Target, a DUF7273 domain-containing protein from Caudoviricetes: MSFHGTEHDARHDISNELWTVSELLDAEGNASAARDARDAAVNVAHGVISVNRGIKAICKYENLLEGN

Starting antibody Fv, numbered sequentially along each chain: VH: QVQLVESGGGLVKPGGSLRLSCAASGFTKLPPYMTWIRQAPGQGLEWVSYINSNNGNAYYADSVKGRFTISRDNAKNSLFLQMNSLRVEDTAVYYCARRRLFLGFSVWGQGTTVTVSS VL: DIQMTQSPSSLSASVGDRVTITCRASQSTIYVVNWYQQKPGKAPKLLIYADDLLRSGVPSRFSGSGSGTDFTLTISSLQPEDFATYYCQQSDLGGPYTFGQGTRLEIK

In silico complex, binder last:
């Protein structure tokens, strides 16, 4: 069963994924996007940005990796 | 350009087995979320199985658990689906597809047809 | 698990019409919805991801919206090449990827 009923659990999952994407961006030499993705990870985890904004951030940074 | 090509479909009797293959090209290595999705004749899309290539864990729809096994061969850039104990309701076109989390299934193969009939 | 129910199941419309297809999640705990177009004999094609983001190369007449349990795909001015079946799909980090049952769009 997918459990996304608590906002805290969703924020944790999204933050972890942004962190993973940041590591991939660093590995490709895009340090600026990597830093931005880590900032978004911290902000979604702490409630500074919404869950939806966190998901949109994942999409943004994953699209930078799409060409591989 | 990234391409996925499925093969291995065919006609098989109930209780039989088939092994499907998906060859990936345009990748240096398989993406972390390779997936099998099927579509029975005249019906909608049903995900079947996926493998997380980062940790090797495989996941299955309830309808196929215990009968199907997903696997990968990184050296060949290939994804496989071993299908055992086939049933008539497994009759479908089987697609190989790539997913990144919330981006959906952005790359699909052409599909390979499995027909399970007496 | 979350079920995705599309409506209508089929729809006839004329070229130039505005078309709306809806998708309802059985629970409000889904993250996002993606939309696909499938023409007969072909693999599905991703149109919209993350509720409302248009995939590169998809015509701007397609749009997505929604939140919570109710999501829509809109075609603002239907074209002859839009005849197809459309699927919504819930996207989750680690769970199964549930598709709606599909909406068949026919040209009147």
């Amino acid at each position: 069963m997918s459990f996304h009923g608590t906002e805290h659990d969703a924020r944790h999952d999204i933050s972890n994924e942004l962190w993973t994407v940041s590591e991939l961006l660093d590995a490709e030499g895009n340090a600026s996007a990597a830093r931005d993705a880590r900032d978004a990870a911290v902000n979604v985890a702490h409630g500074v940005i919404s869950v939806n904004r966190g998901i949109k951030a994942i999409c943004k940074y994953e699209n930078l990796l799409e060409g591989n | 350009q990234v391409q996925l090509v499925e093969s291995g479909g065919g006609l098989v009797k109930p209780g039989g087995s088939l092994r499907l293959s998906c060859a990936a090209s345009g990748f240096t290595k398989l993406p972390p979320y390779m997936t099998w999705i099927r579509q029975a004749p005249g019906q909608g899309l049903e995900w079947v199985s996926y493998i997380n290539s980062n940790n090797g864990n495989a996941y299955y729809a309830d309808s196929v658990k215990g009968r199907f096994t997903i696997s990968r061969d990184n050296a060949k850039n290939s994804l496989f689906l071993q299908m055992n104990s086939l049933r008539v309701e497994d009759t479908a076109v089987y697609y190989c597809a790539r997913r990144r989390l919330f981006l959906g299934f952005s790359v699909w193969g052409q599909g390979t047809t499995v027909t399970v009939s007496s | 698990d979350i079920q995705m129910t599309q409506s209508p199941s089929s729809l006839s419309a004329s070229v130039g019409d505005r078309v709306t297809i809806t998708c309802r999640a059985s629970q409000s705990t889904i993250y996002v919805v993606n939309w696909y177009q499938q023409k007969p004999g072909k693999a599905p094609k991703l149109l919209i991801y993350a509720d409302d983001l248009l995939r590169s190369g998809v015509p701007s007449r397609f749009s997505g919206s929604g939140s919570g349990t109710d999501f829509t795909l809109t075609i603002s001015s239907l074209q002859p090449e839009d005849f197809a079946t459309y699927y919504c799909q819930q996207s989750d980090l680690g769970g199964p990827y549930t598709f709606g049952q599909g909406t068949r769009l026919e040209i009147k």

All structures and binding effects described here are computed predictions rather than measurements.

## Design 1

Problem: Light-chain Asp52 forms a salt bridge with target Lys56, while light-chain Gly95 makes no stable contact. Are light-chain D52L and G95N together a help, a hindrance, or neither?

Solution: A predicted hindrance, so the starting design remains the running best. No reliable pose emerges, though losing the salt bridge is a plausible cause.

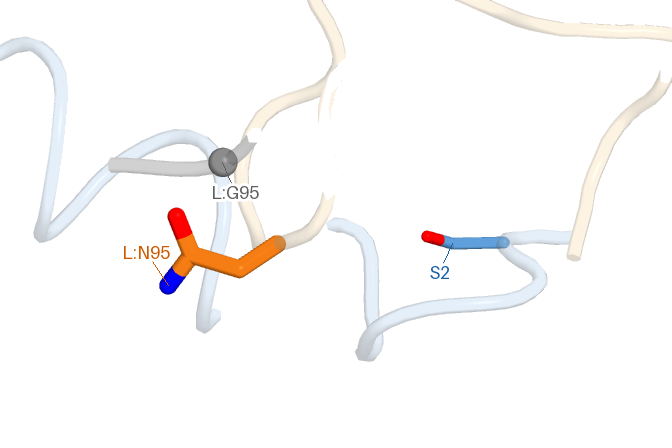
Light-chain G95N near target Ser2, with the old side chain gray, the new one orange and the target blue. Only one of the repeated predictions is pictured each time, with dashes for its possible hydrogen bonds; the discussion ignores those that don't recur across predictions.

## Design 2

Problem: Heavy-chain Leu101 and Leu103 touch target Glu17 and Cys59, respectively; heavy-chain Lys29 and light-chain Ile30 lack lasting contacts. Is the binder improved by heavy-chain K29H, L101K and L103K with light-chain I30Y?

Solution: The prediction says so, and this becomes the running best. In a shifted pose, heavy-chain His29 touches target Leu24 and hydrogen-bonds to Glu28. Heavy-chain Lys101 pairs with target Glu17, and heavy-chain Lys103 hydrogen-bonds to target Asn63. Light-chain Tyr30 lies against target Phe3, Glu7, Ala10 and Val51. Charge matching and aromatic packing may both contribute, but no mutation can be credited alone.

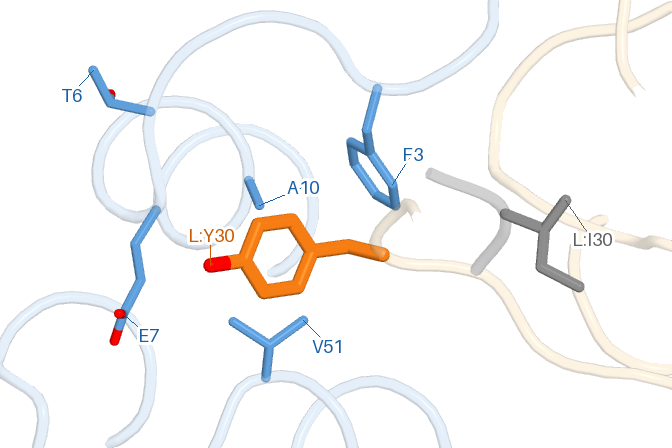
Light-chain I30Y among target Phe3, Glu7, Ala10 and Val51, with the old binder overlaid on the new pose.

## Design 3

Problem: Light-chain Tyr49 touches target Cys59 and hydrogen-bonds to Asn63, and light-chain Asp51 hydrogen-bonds to target Asn52. Light-chain Leu93 meets target Phe3, Asp13, Ile14 and Glu17, while light-chain Gly95 grazes target Met1 and Ser2. Are light-chain Y49T, D51N, L93I and G95L likely to reinforce the interaction?

Solution: No, they are predicted to undermine it. Light-chain Thr49 and Asn51 lose hold of the target, and Ile93 and Leu95 only brush it. The lost packing and hydrogen bonds probably share the blame.

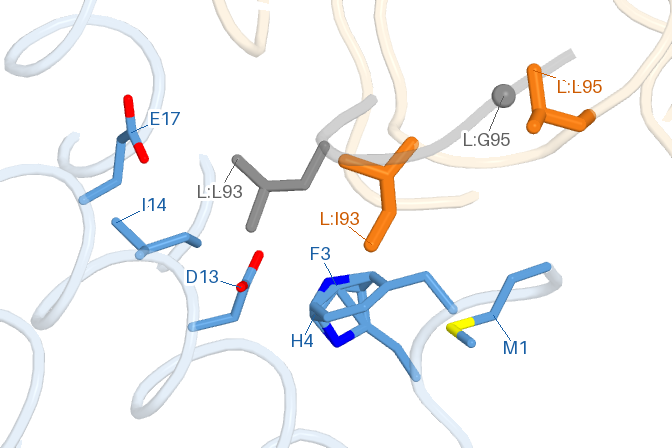
Light-chain L93I and G95L with target Met1, Phe3, His4, Asp13, Ile14 and Glu17.

## Design 4

Problem: Light-chain Val32 rests against target Ile55. Does light-chain V32Y bring stronger binding than that of the running best?

Solution: No, predicted binding weakens sharply. The tyrosine keeps the contact with target Ile55 and adds a hydrogen bond to Asn52, so the contacts do not explain the loss. The ring may be too bulky here.

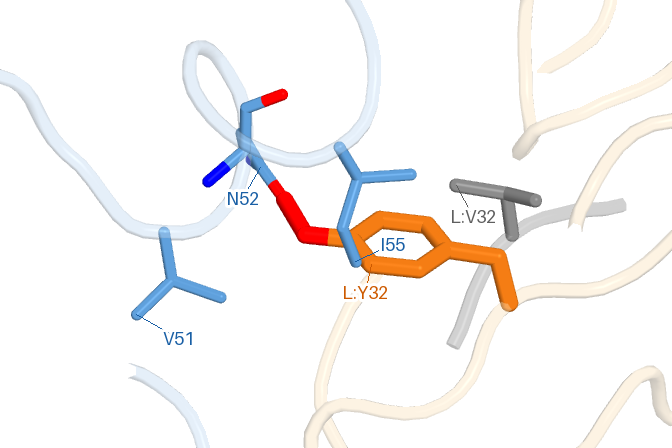
Light-chain V32Y beside target Val51, Asn52 and Ile55.

## Design 5

Problem: Heavy-chain Lys101 forms a salt bridge with target Glu17, and light-chain Gly94 shares a backbone hydrogen bond with target Met1. What is your verdict on heavy-chain K101E with light-chain G94L: help, hindrance, or neither?

Solution: A hindrance, as modelled. Heavy-chain Glu101 puts negative charge near target Glu17 and Glu62, and light-chain Leu94 loses the backbone bond. Repulsion is a likely factor, although either mutation could be costly.

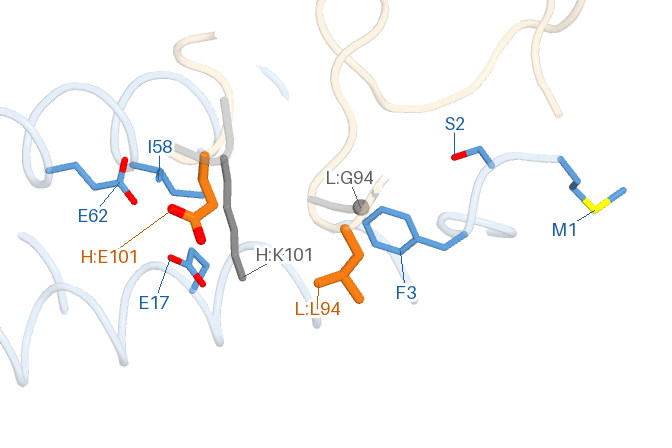
Heavy-chain K101E and light-chain G94L with target Met1, Glu17 and Glu62.

## Design 6

Problem: Heavy-chain Lys101 pairs with target Glu17, while light-chain Asp92 hydrogen-bonds to target Ser2 and touches Phe3. Do heavy-chain K101L and light-chain D92S improve the binder?

Solution: It appears not; predicted binding worsens greatly. Heavy-chain Leu101 touches target Glu17 and Ile58 but cannot form a salt bridge, and light-chain Ser92 only skims target Phe3. Losing both polar interactions probably outweighs the added packing.

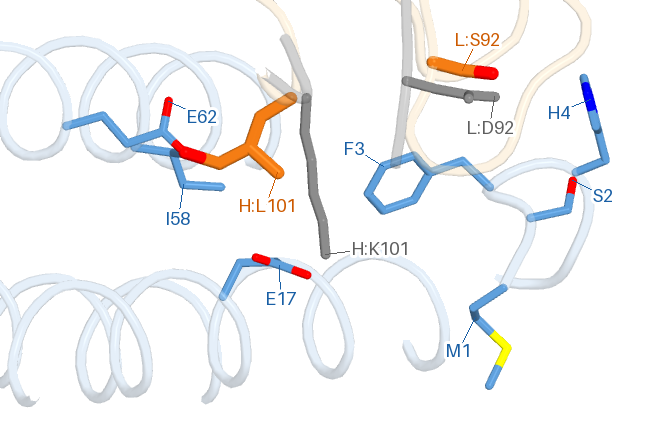
Heavy-chain K101L and light-chain D92S with target Ser2, Phe3, Glu17 and Ile58.

## Design 7

Problem: Heavy-chain Arg99, in CDR-H3, has no consistent partner on the target. Is heavy-chain R99S likely to reinforce the interaction?

Solution: Yes, reinforcement is predicted, and the mutation joins the running best. The serine also lacks a partner, but heavy-chain His29 now reaches target Leu65, and heavy-chain Leu30 reaches target Glu62 and Glu66. The benefit seems indirect, perhaps because a smaller side chain lets CDR-H1 settle closer.

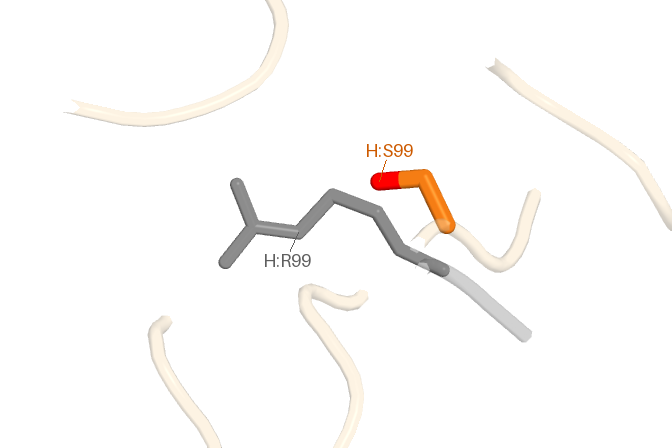
Heavy-chain R99S, with no target residue close enough to draw.

## Design 8

Problem: Heavy-chain Pro32 makes no stable contact, whereas heavy-chain Arg100 forms salt bridges with target Glu17 and Glu62. Do heavy-chain P32R and R100G strengthen binding?

Solution: Yes, stronger binding is predicted, and both are carried forward. The pose shifts, and heavy-chain Arg32 takes over both salt bridges while lying against target Val21 and Leu24. Heavy-chain Gly100 only grazes target Glu62, and heavy-chain Lys103 gains a salt bridge to target Glu66. Arginine may serve better from CDR-H1, where its long stem also covers a hydrophobic patch, though neither mutation is tested alone.

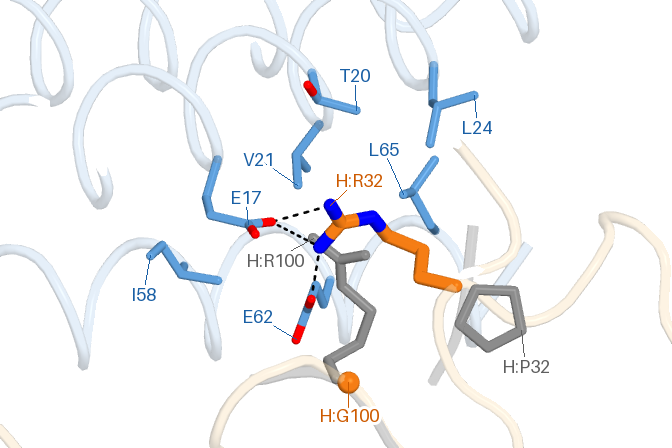
Heavy-chain P32R and R100G near target Glu17, Val21, Leu24 and Glu62, with the old binder overlaid on the new pose.

## Design 9

Problem: Heavy-chain Phe102 sits against target Ile55 and Ile58, and light-chain Gly94 brushes target Met1, Ser2 and Phe3. Do heavy-chain F102L and light-chain G94V help, hinder, or do neither?

Solution: They are a large predicted hindrance. Heavy-chain Leu102 keeps both isoleucine contacts and adds target Phe3, while light-chain Val94 meets target Met1. However, heavy-chain His29 and Arg32 lose some packing. The fit may depend on the aromatic ring, glycine's flexibility, or both.

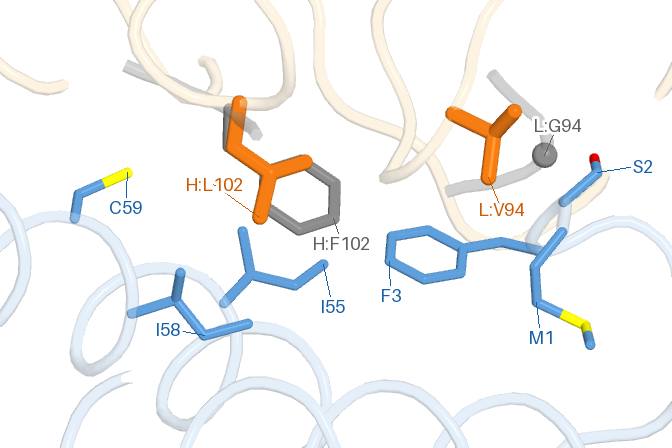
Heavy-chain F102L and light-chain G94V with target Met1, Phe3, Ile55 and Ile58.

## Design 10

Problem: Heavy-chain Asn54, in CDR-H2, just reaches target Thr20 and Leu24. Is the binder improved by heavy-chain N54Y?

Solution: It appears not; predicted binding hardly changes, and the running best stands. The tyrosine leans on target Leu24, a contact that may be too peripheral to matter.

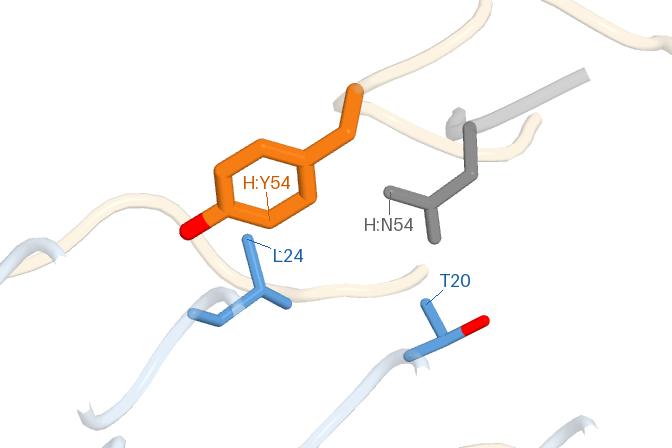
Heavy-chain N54Y beside target Thr20 and Leu24.

## Design 11

Problem: Heavy-chain Asn54 grazes target Thr20 and Leu24, and heavy-chain Arg98 forms a salt bridge with target Glu66. Light-chain Tyr49 engages target Cys59 and Asn63, and light-chain Asp92 engages target Ser2 and Phe3. Are heavy-chain N54F and R98L with light-chain Y49W and D92H likely to reinforce the interaction?

Solution: No, they are expected to undermine it. The pose shifts and the new rings all find packing, but the salt bridge and hydrogen bonds of the replaced residues disappear. Heavy-chain Arg32 also loses its bridge to target Glu62. Packing seems a poor substitute for these polar interactions.

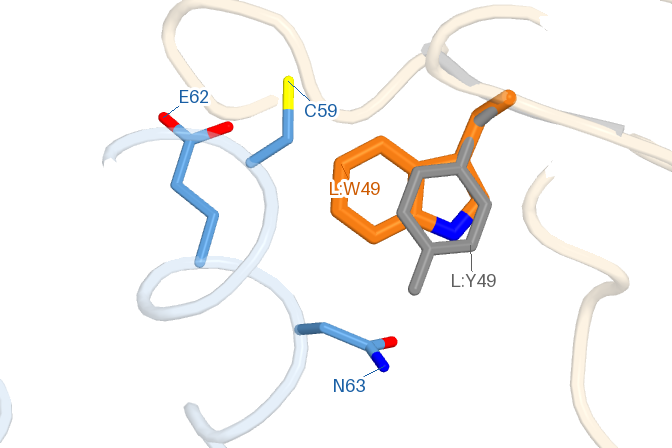
Light-chain Y49W near target Cys59, Glu62 and Asn63, with the old binder overlaid on the new pose.

## Design 12

Problem: Heavy-chain Arg32 bridges target Glu17 and Glu62, and heavy-chain Phe102 covers target Ile55 and Ile58. Do heavy-chain R32Y and F102V give stronger binding than the running best?

Solution: No, computed binding is far weaker. Heavy-chain Tyr32 touches target Val21, Leu24, Glu62 and Leu65 but offers the glutamates no charge. Heavy-chain Val102 still reaches both isoleucines, plus target Cys59. The missing salt bridges probably hurt, and losing the phenylalanine ring may add to the cost.

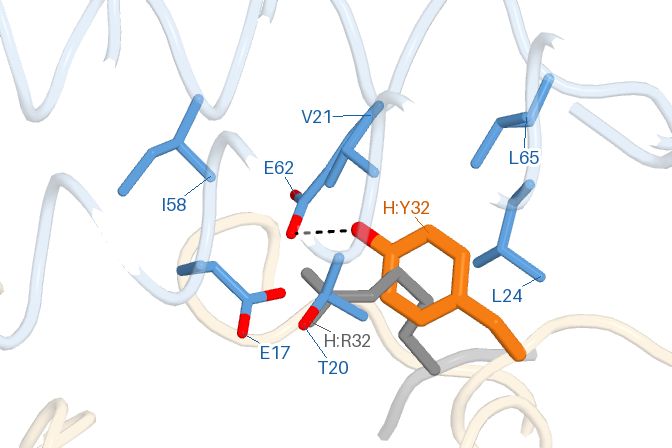
Heavy-chain R32Y among target Glu17, Val21, Leu24, Glu62 and Leu65.

## Design 13

Problem: Heavy-chain Asn52 has no lasting contact, while light-chain Leu93 nestles among target Phe3, Ala10, Asp13 and Ile14. How would you judge heavy-chain N52D with light-chain L93I: help, hindrance, or neither?

Solution: Neither, really, according to the prediction, so the pair is not kept. The aspartate finds no partner, and the isoleucine keeps leucine's neighbours, suggesting that either hydrophobic shape fits in this pose.

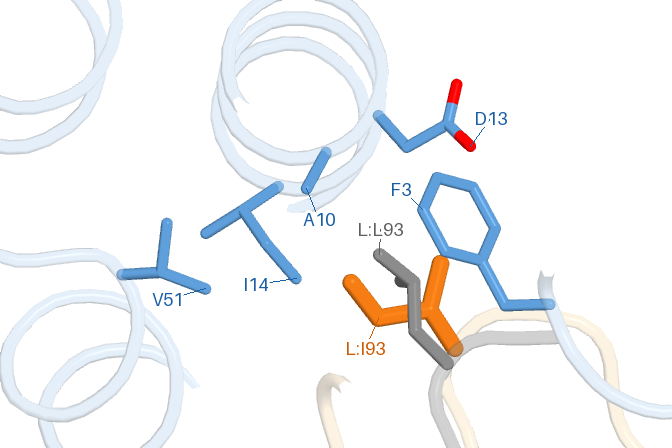
Light-chain L93I among target Phe3, Ala10, Asp13 and Ile14.

## Design 14

Problem: Light-chain Asp92 touches target Ser2 and hydrogen-bonds to the backbone of target Phe3. Does light-chain D92S alone improve the binder?

Solution: It appears not; modelled binding worsens. The serine holds neither contact, probably because it is too short to secure the target's N-terminal loop as the carboxylate does.

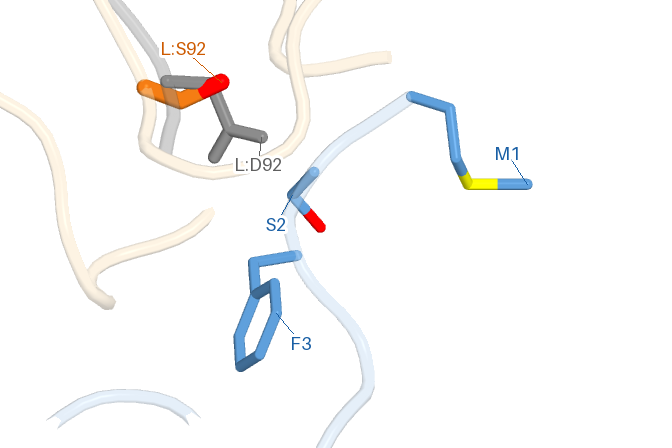
Light-chain D92S beside target Met1, Ser2 and Phe3.

## Design 15

Problem: Light-chain Tyr49, a framework residue, lies against target Cys59 and hydrogen-bonds to Asn63. Is light-chain Y49N likely to reinforce the interaction?

Solution: No, the prediction is that it undermines it. The asparagine keeps the hydrogen bond but loses target Cys59, suggesting that the ring's packing matters.

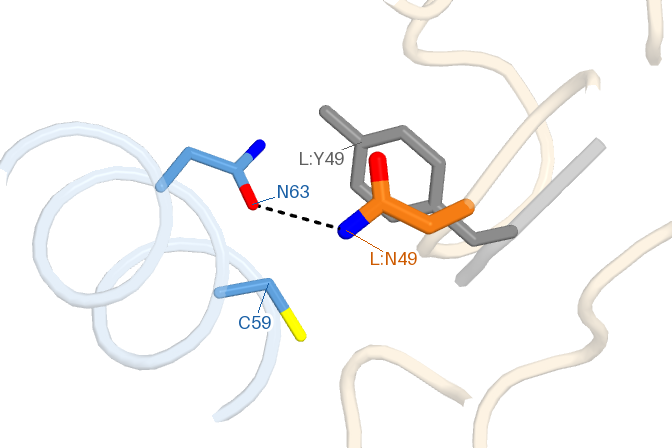
Light-chain Y49N beside target Cys59 and Asn63.

## What the target wants

Design 8 is the overall best, with far better predicted binding than the start. It carries heavy-chain K29H, P32R, R99S, R100G, L101K and L103K, plus light-chain I30Y.

Final sequence: VH: QVQLVESGGGLVKPGGSLRLSCAASGFTHLPRYMTWIRQAPGQGLEWVSYINSNNGNAYYADSVKGRFTISRDNAKNSLFLQMNSLRVEDTAVYYCARSGKFKGFSVWGQGTTVTVSS VL: DIQMTQSPSSLSASVGDRVTITCRASQSTYYVVNWYQQKPGKAPKLLIYADDLLRSGVPSRFSGSGSGTDFTLTISSLQPEDFATYYCQQSDLGGPYTFGQGTRLEIK

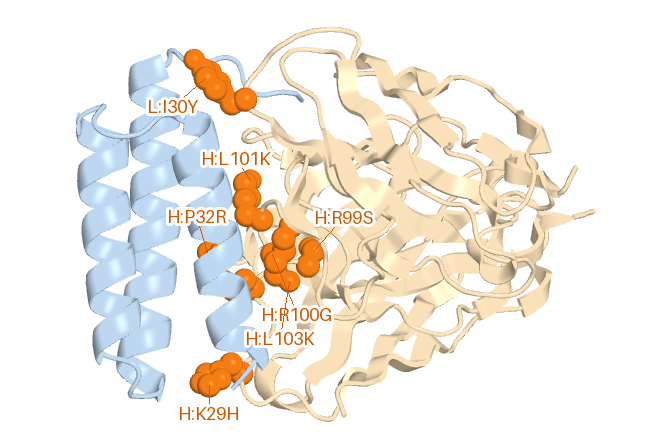
The whole final complex, with the target pale blue, the binder pale orange and the side chains that differ from the start as orange spheres.

The predictions favor positive charge facing target Glu17, Glu62 and Glu66, supplied by heavy-chain Arg32, Arg98, Lys101 and Lys103. Placement matters: at heavy-chain position 99, which has no target partner, serine does better than arginine.

They also favor aromatic rings on the target's nonpolar patches: heavy-chain Phe102 on target Ile55 and Ile58, light-chain Tyr30 on target Phe3, Ala10 and Val51, and light-chain Tyr49 on target Cys59. Light-chain position 93 appears to accept leucine or isoleucine. Polar contacts complete the interface, with light-chain Asp51, Asp52 and Asp92 meeting target Asn52, Lys56 and the Phe3 backbone, respectively, and heavy-chain His29 meeting target Glu28.

Single mutations argue against a bulky ring in place of light-chain Val32 and against shortening light-chain Tyr49 or Asp92. Combined mutations suggest, less certainly, avoiding negative charge near the target's glutamates, trading salt bridges for packing, shrinking heavy-chain Phe102, or replacing light-chain Gly94 and Gly95.